The binder covered a largely helical face of an anti-sigma factor antagonist from Streptomyces, where exposed leucine, valine and alanine side chains lay among several arginines. All structures and outcomes described here were computed, with binding judged from predicted complexes and never measured.

Target sequence: MGTHHVTFGLRHRTMGDTLLLLPRGELDAWADQELFPRIADLLDRPGDPALSGVVVDLGAVTFLDAGGLRLLVRLRNRTCLSGTELRLARTPAKVRRVLRLSRLERTFTFLDEPRSPCDKASGRGVPA

Starting binder: MKIIEIEKDDEIFYFFKSGGKFILKIFDKKEKDYLALVFDKEDLKLYVELAFKEYYDEVIKLFQ

Predicted starting complex, target first:
Amino acid sequence: MGTHHVTFGLRHRTMGDTLLLLPRGELDAWADQELFPRIADLLDRPGDPALSGVVVDLGAVTFLDAGGLRLLVRLRNRTCLSGTELRLARTPAKVRRVLRLSRLERTFTFLDEPRSPCDKASGRGVPA
Amino acid sequence: MKIIEIEKDDEIFYFFKSGGKFILKIFDKKEKDYLALVFDKEDLKLYVELAFKEYYDEVIKLFQ
Repeated sequence: MGTHHVTFGLRHRTMGDTLLLLPRGELDAWADQELFPRIADLLDRPGDPALSGVVVDLGAVTFLDAGGLRLLVRLRNRTCLSGTELRLARTPAKVRRVLRLSRLERTFTFLDEPRSPCDKASGRGVPA
Repeated sequence: MKIIEIEKDDEIFYFFKSGGKFILKIFDKKEKDYLALVFDKEDLKLYVELAFKEYYDEVIKLFQ
């Protein structure tokens, strides 16, 4: 793929006080540039009820590099500043590996991972 | 070329500047392959604060 504009998209819906984000395709620098402003607008709508949570469903994501990491980190920082809880759902194994190797796995909360009763303090991406 | 090498757990991390961008190459000792991440200055600073907090002062020397 020499000169490929990678295909990506974003669907979203609000369920109660939780914003569900469903990115798809290849999350790279182009996706970060295009999608983050749209997500920021969803988080900052004047007059809307305050969100308590954001869930990012990564199940349709096929690729993630530094640009995709930037998107997730910027989202984490934005939600942290607003007191909104961020969770990642349906993270593909290859995306999870990028997060692990880049030492970011523990900075995110993963919604679709079962928690062991004895693992609360030692969890991957939840407790430290 | 200035390269900052950090070995942690089963990975070796190489930070360096190339072509006006900042590169992190990660060697996975178990899989014996690399992952490469490219950052601009602002993104590297943010990333290092999150993932390499204890090496922040060392890695930001690449900005010089």

The binder met this face with a β-sheet and a helix. From the sheet, Glu11, Ile26, Asp28 and Leu35 rested on target Leu101, while Asp28 and Asp33 formed salt bridges with target Arg97. The helix ran from target Arg70, past Val73, to Ser102, Arg103 and Leu104. Each round mutated the incumbent, the best binder so far, and was judged against it. The binder was 64 residues long, so all higher residue numbers belong to the target.

The first round introduced Ser18Lys, Ala36Ile and Leu50Gln, and predicted affinity increased. Positions 18 and 36, both in strands, made no lasting target contact. On the helix, Leu50 had touched Val73 and Leu104; glutamine kept the Val73 contact and hydrogen-bonded to Arg76. A side chain with a nonpolar stem and polar tip plausibly suited this border between hydrophobic and charged surface. All three mutations were carried forward.

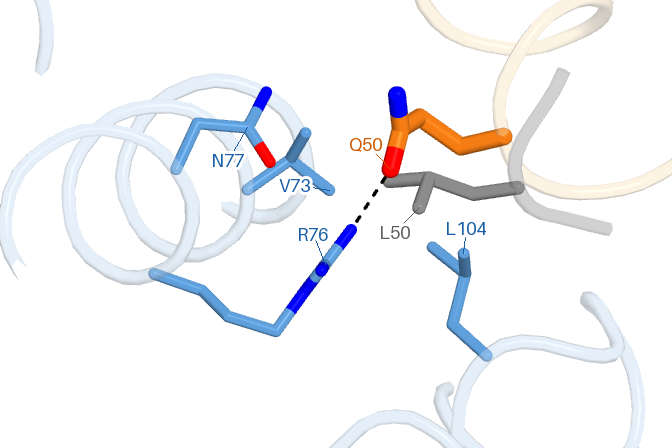
Leu50Gln beside Val73, Arg76, Asn77 and Leu104, with the old side chain gray, the new one orange and target residues blue. In every panel, a dashed line is a polar contact in that particular model; the text counts only contacts that most of the models share.

With Tyr34Gln, Leu46Thr and Ala51Val, the next variant scored below the incumbent. Strand position 34 had no steady contact either way. The shorter Thr46 lost leucine's hold on Val73, while Val51 still touched Arg103 and Leu104 but lacked alanine's backbone hydrogen bond to Arg103. Either helix change could have been responsible, and new salt bridges from Asp9 and Glu11 to Arg103, replacing that of Glu54, did not compensate.

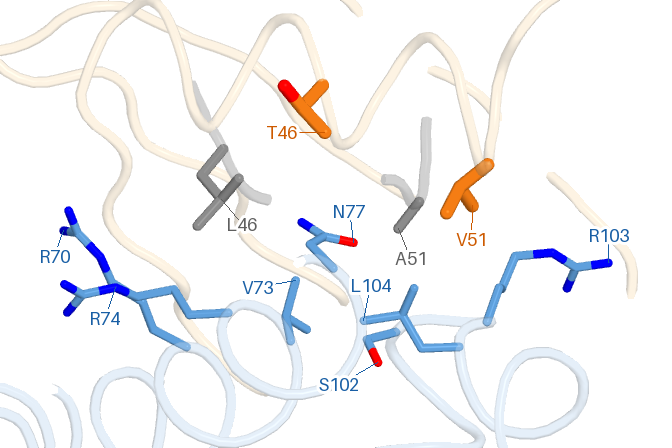
Ala51Val and Leu46Thr with target Val73, Arg103 and Leu104.

Glu11Asp, Glu31Pro and Glu42Ala together made the modelled interaction much weaker. Glu11 had lain against Leu101, which aspartate, one methylene shorter, only grazed. Loop residue Glu31 and helix residue Glu42 had merely brushed Arg97 and Arg70, but replacing them removed two negative charges near a basic surface, which may have added to the loss.

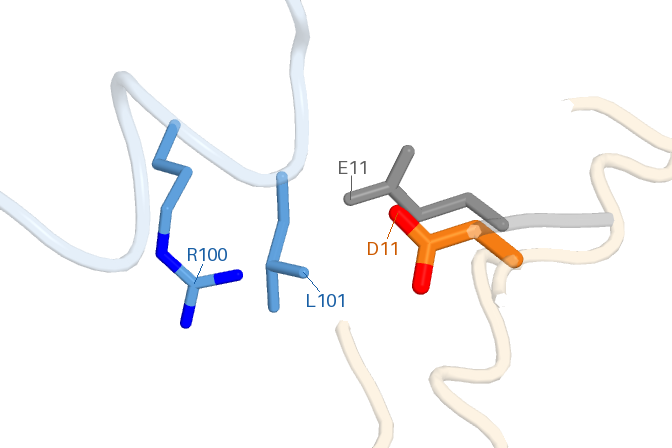
Glu11Asp near target Arg100 and Leu101.

Asp43Ile and Leu46Tyr came next, and predicted affinity increased. Ile43 exchanged a salt bridge with Arg70 for packing against Ala66 and Arg70. Where Leu46 had touched only Val73, tyrosine spanned Arg70, Val73 and Arg74 and hydrogen-bonded to Asn77, as Gln50 now did too. Arginine has a long aliphatic stem, and covering such stems may have been worth more than the exposed ion pair. Both helix mutations entered the incumbent.

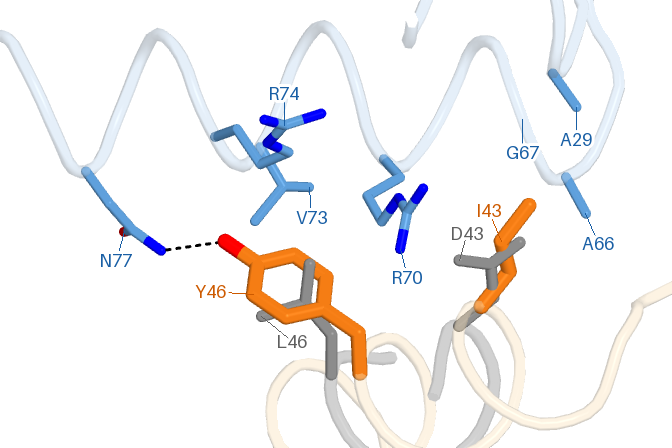
Leu46Tyr and Asp43Ile with target Ala66, Arg70, Val73, Arg74 and Asn77.

In the fifth round, Leu37Ser and Phe52Leu scored far below the incumbent. Leu37 had packed from the sheet against Asp65, and Phe52, just beyond the helix, against Arg103. The variant could not be placed reliably on the target, so its contacts were unknown. Both mutations reduced hydrophobic bulk, which may have undermined the interface or the binder's own fold.

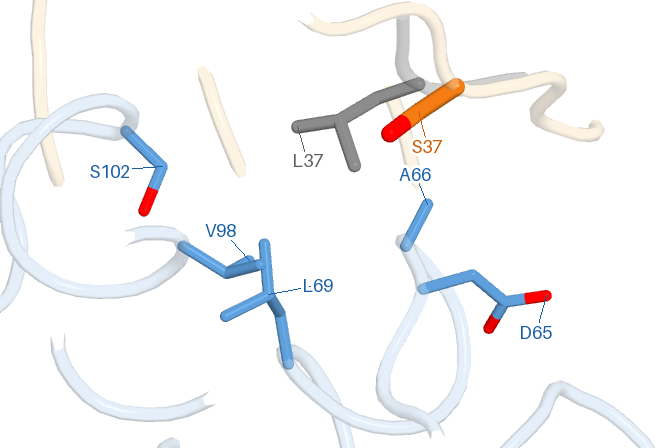
Leu37Ser laid onto the earlier pose, near target Asp65, Ala66 and Leu69.

Predicted affinity decreased sharply with Glu11Arg and Phe13Val, both on the second strand. Arg11 still touched Leu101 and hydrogen-bonded to the backbone of Arg100, but brought its positive charge close to that arginine's own. Val13 lost the contact that the phenylalanine ring had made with Arg103. Repulsion and lost packing were both plausible causes.

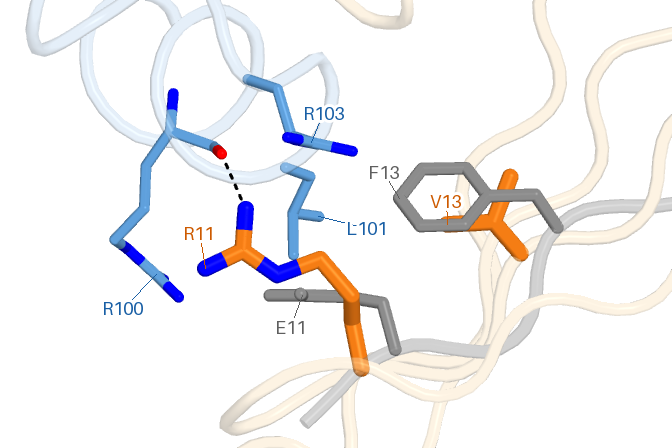
Glu11Arg and Phe13Val with target Arg100, Leu101 and Arg103.

The combination of Phe39Leu, Ala51Asp and Phe52Gln was expected to hurt severely, and yielded no dependable model of the complex. In the incumbent, strand residue Phe39 touched Ala66, Ala51 lay against Leu104, and Phe52 against Arg103. Removing two rings while putting a charge beside a leucine probably suited this surface poorly.

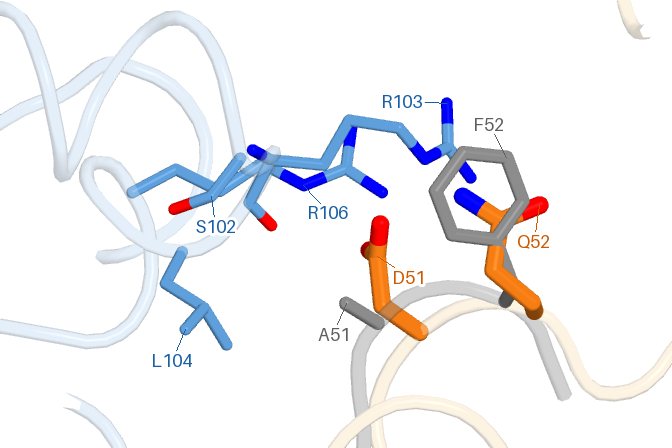
Ala51Asp and Phe52Gln laid onto the earlier pose, near target Arg103 and Leu104.

Round eight combined Asp33Ser, Tyr46Asp and Ala51Ile, and the modelled interaction became weaker. Ser33 made a hydrogen bond to Arg97 in place of a salt bridge. Asp46 paired with Arg70 but surrendered all of tyrosine's packing and its bond to Asn77, while Ile51 packed against Arg103 and Leu104 without the backbone hydrogen bond. One ion pair seemed a poor substitute for the broad coverage of Tyr46.

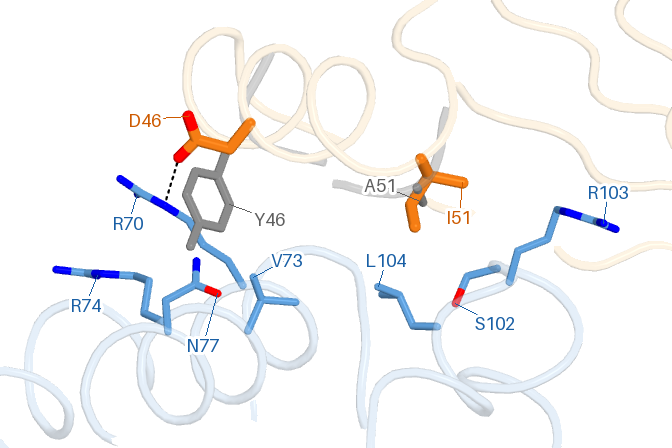
Ala51Ile and Tyr46Asp with target Arg70, Val73, Asn77, Arg103 and Leu104.

Lys8Glu with Gln50Met brought a large decrease in predicted affinity. On the first strand, Glu8 removed a positive charge near Arg103 but scarcely reached that residue. Met50 packed against Val73 and Arg76 without glutamine's hydrogen bonds to Arg76 and Asn77, and Tyr46 lost its contacts with Arg70 and Asn77. The loss of these polar links was the likelier explanation.

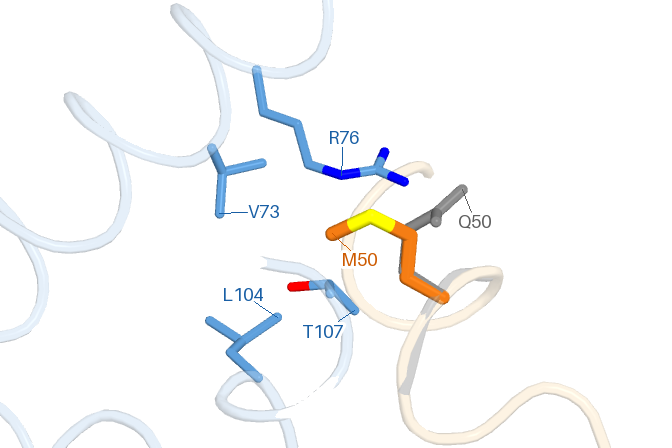
Gln50Met near target Val73 and Arg76, with the old binder laid onto the new pose.

The tenth round, Phe13Trp, Ile26Val and Tyr46Glu, scored well below the incumbent. Trp13 kept the Arg103 contact and added a hydrogen bond to the Leu101 backbone, and strand residue Val26 still touched Leu101. Glu46 retained Val73 and Asn77 but no longer covered Arg70 or Arg74, and Gln50 lost its bond to Asn77. The visible losses thus centred on the helix, although the sheet mutations could have contributed.

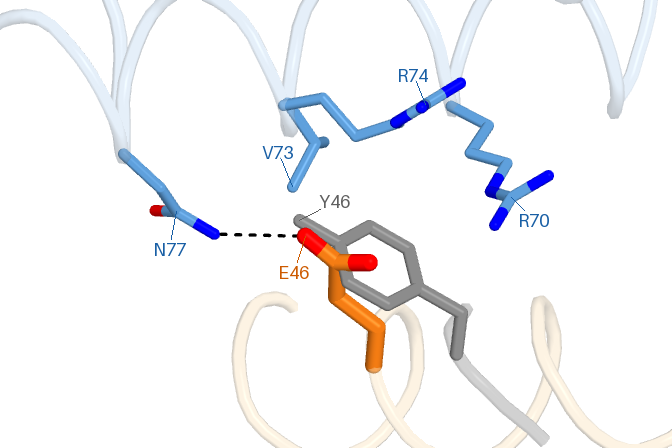
Tyr46Glu with target Arg70, Val73, Arg74 and Asn77.

Pairing Ile26Tyr with Tyr46Leu was expected to hurt greatly, and left the binder's position uncertain. Restoring Leu46 removed the ring and hydroxyl that had reached Arg74 and Asn77. Because earlier designs had docked with leucine there, crowding by Tyr26, where isoleucine had met Leu101, was a reasonable suspicion.

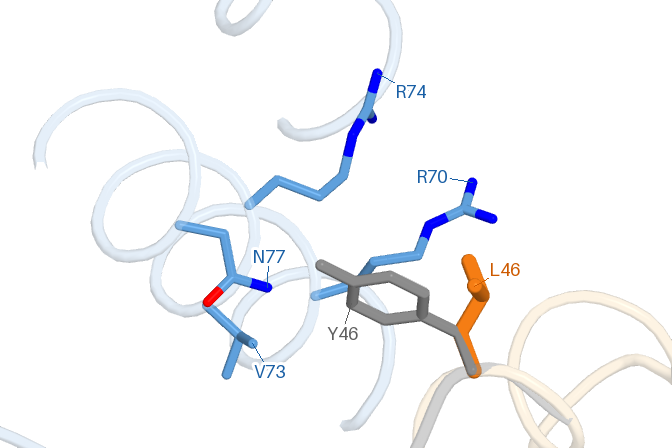
Tyr46Leu laid onto the earlier pose, near target Arg70, Val73, Arg74 and Asn77.

For Asp28Trp and Ile43Tyr, predicted affinity decreased steeply. No trustworthy arrangement of the two proteins emerged. Asp28 had paired with Arg97 and touched Leu101, and Ile43 had fitted against Ala66 and Arg70. The mutations removed a complementary charge and introduced two large rings, perhaps more than these sites could hold.

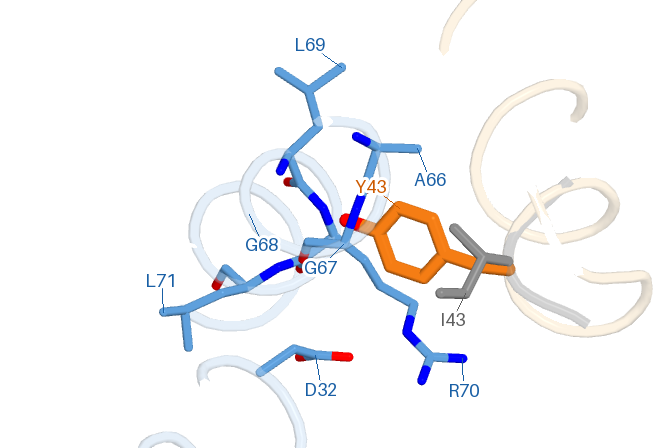
Ile43Tyr laid onto the earlier pose, near target Ala66, Gly67 and Arg70.

Ile43Thr, Tyr47Gln and Ala51Trp, all on the helix, scored far below the incumbent and gave no credible docking. Tyr47 had packed against Ser102 and Leu104 and hydrogen-bonded to the Ser102 backbone. Losing that ring, reducing the nonpolar surface at 43 or forcing tryptophan beside Leu104 could each have disrupted the fit.

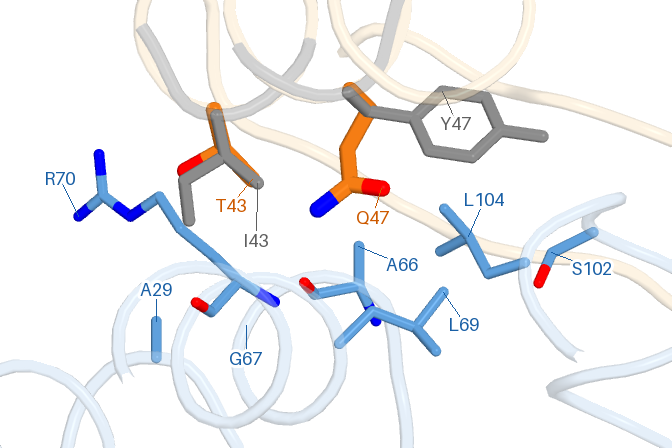
Ile43Thr and Tyr47Gln laid onto the earlier pose, near target Ala66, Arg70, Ser102 and Leu104.

The modelled interaction weakened with Leu37Ile and Ile43His. Position 37 shifted its contact from Asp65 to Ala66. His43 touched target Ala29 and Arg70 and hydrogen-bonded to the latter, but lost isoleucine's contact with Ala66. An aliphatic side chain may have matched this spot better, though the contacts did not clearly explain the result.

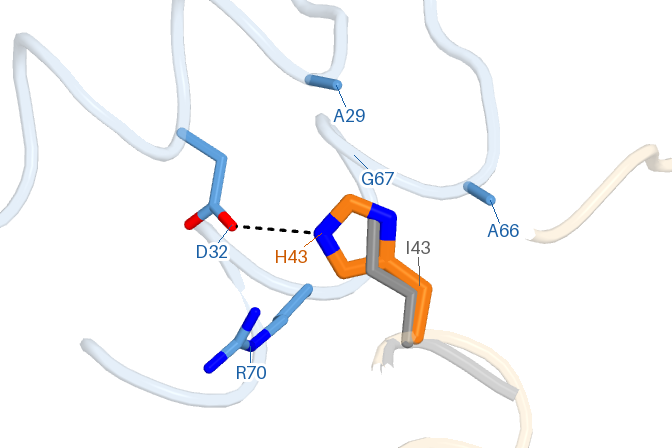
Ile43His with target Ala29, Ala66 and Arg70.

Round fifteen introduced Tyr34Val, Tyr46Gln and Gln50Asp, and predicted affinity decreased greatly. Tyr34 had only skimmed Arg97, so the helix offered the clearer explanation. Gln46 and Asp50 made just glancing contact with Arg70 and Leu104, respectively, giving up both residues' packing on Val73 and their hydrogen bonds to Arg76 and Asn77.

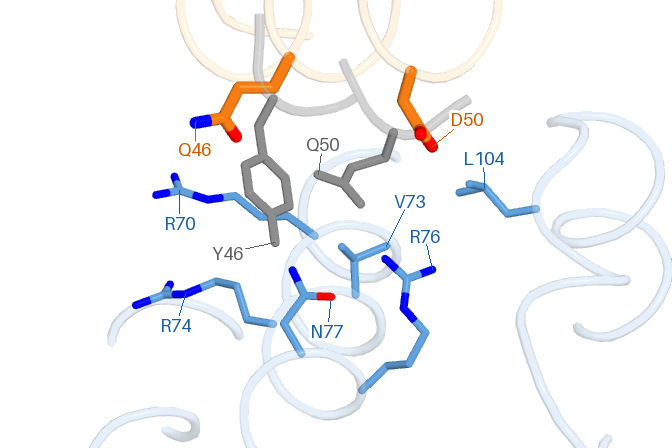
Tyr46Gln and Gln50Asp with target Arg70, Val73, Arg76, Asn77 and Leu104.

Lys8Glu, Tyr46Met and Gln50Glu scored about level with the incumbent, which was retained. Glu8 again hardly touched Arg103. Met46 preserved packing against Arg70 and Val73, though not the contacts with Arg74 and Asn77. Glu50 kept Val73 and formed a salt bridge with Arg76, and Glu42 gained one with Arg70. These ion pairs may have offset the loss of tyrosine. The result also suggested that Lys8Glu had not been the main liability in round nine.

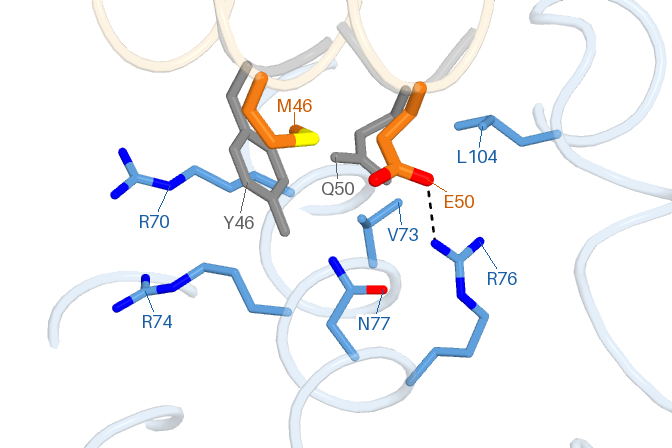
Gln50Glu and Tyr46Met with target Arg70, Val73, Arg76 and Asn77.

Ile43Ser and Gln50Phe were expected to hurt. Ser43 lost Ala66 and made only faint contact with Arg70. Phe50 spread over Val73, Arg76, Leu104 and Thr107, but its ring could not replace glutamine's hydrogen bonds. Its wider packing was evidently insufficient to offset the losses at the two positions.

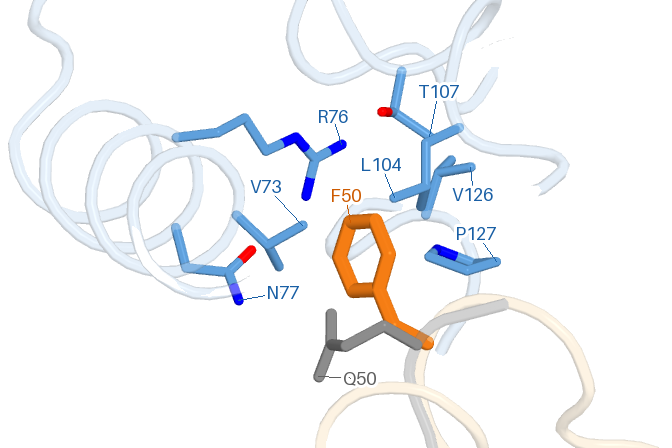
Gln50Phe with target Val73, Arg76, Asn77, Leu104 and Thr107.

With Asp40Thr and Ala51Val, the modelled interaction became stronger, and both were kept. Loop position 40 had no persistent target contact before or after. Val51 gave up the backbone hydrogen bond but packed against Arg103 as well as Leu104. Lys8 and Asp9 also engaged Arg103, and Glu42 settled against Arg70, while the salt bridges of Asp28 and Glu54 disappeared. Ala51Val had also been in the second-round variant, so that setback may have come from its companions, although neither round tested valine alone.

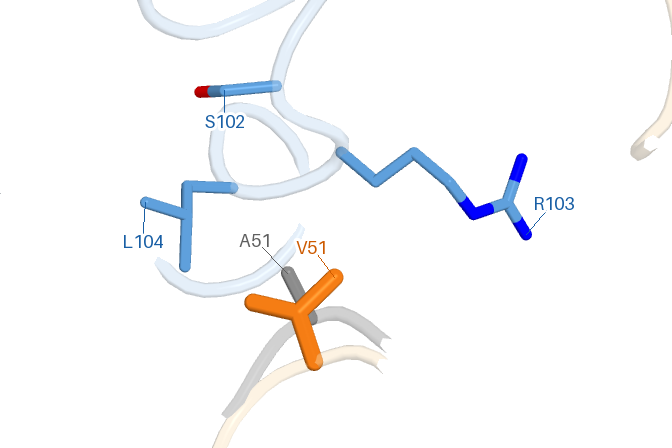
Ala51Val with target Ser102, Arg103 and Leu104.

This design was the best overall, with a confidently modelled interface and a predicted affinity far above that of the start. It carried Ser18Lys, Ala36Ile, Asp40Thr, Asp43Ile, Leu46Tyr, Gln50 in place of Leu50, and Ala51Val.

Final binder: MKIIEIEKDDEIFYFFKKGGKFILKIFDKKEKDYLILVFTKEILKYYVEQVFKEYYDEVIKLFQ

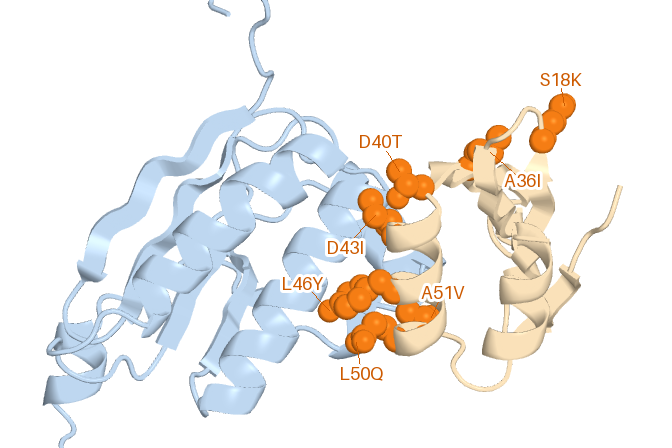
The final complex, with the target pale blue, the binder pale orange and side chains that differ from the start as orange spheres.

Because mutations always came in groups, the preferences at single positions remained inferences. Along the binder's helix, the predictions favored isoleucine at 43 against target Ala29, Ala66 and Arg70, and tyrosine at 46 across Arg70, Val73 and Arg74, with methionine a possible alternative. Position 50 suited glutamine, or perhaps glutamate, long enough to cover Val73 and polar enough to bond with Arg76. Tyr47 and a compact nonpolar residue at 51 covered Ser102 to Leu104. Elsewhere, the best design held Leu101 with Glu11, Ile26, Asp28 and Leu35, met Asp65 and Ala66 with Leu37 and Phe39, and packed Phe13 and Phe52 against Arg103. Its acidic side chains paired with Arg70, Arg97 and Arg103.

The predictions disfavored short polar residues at 43, 46 and 50, loss of the aromatic contacts, bulky rings at 26, 28, 43 or 51, and positive charge beside Arg100. Overall, they favored covering the hydrophobic residues and arginine stems first, with hydrogen bonds and negative charges placed where they preserved that packing.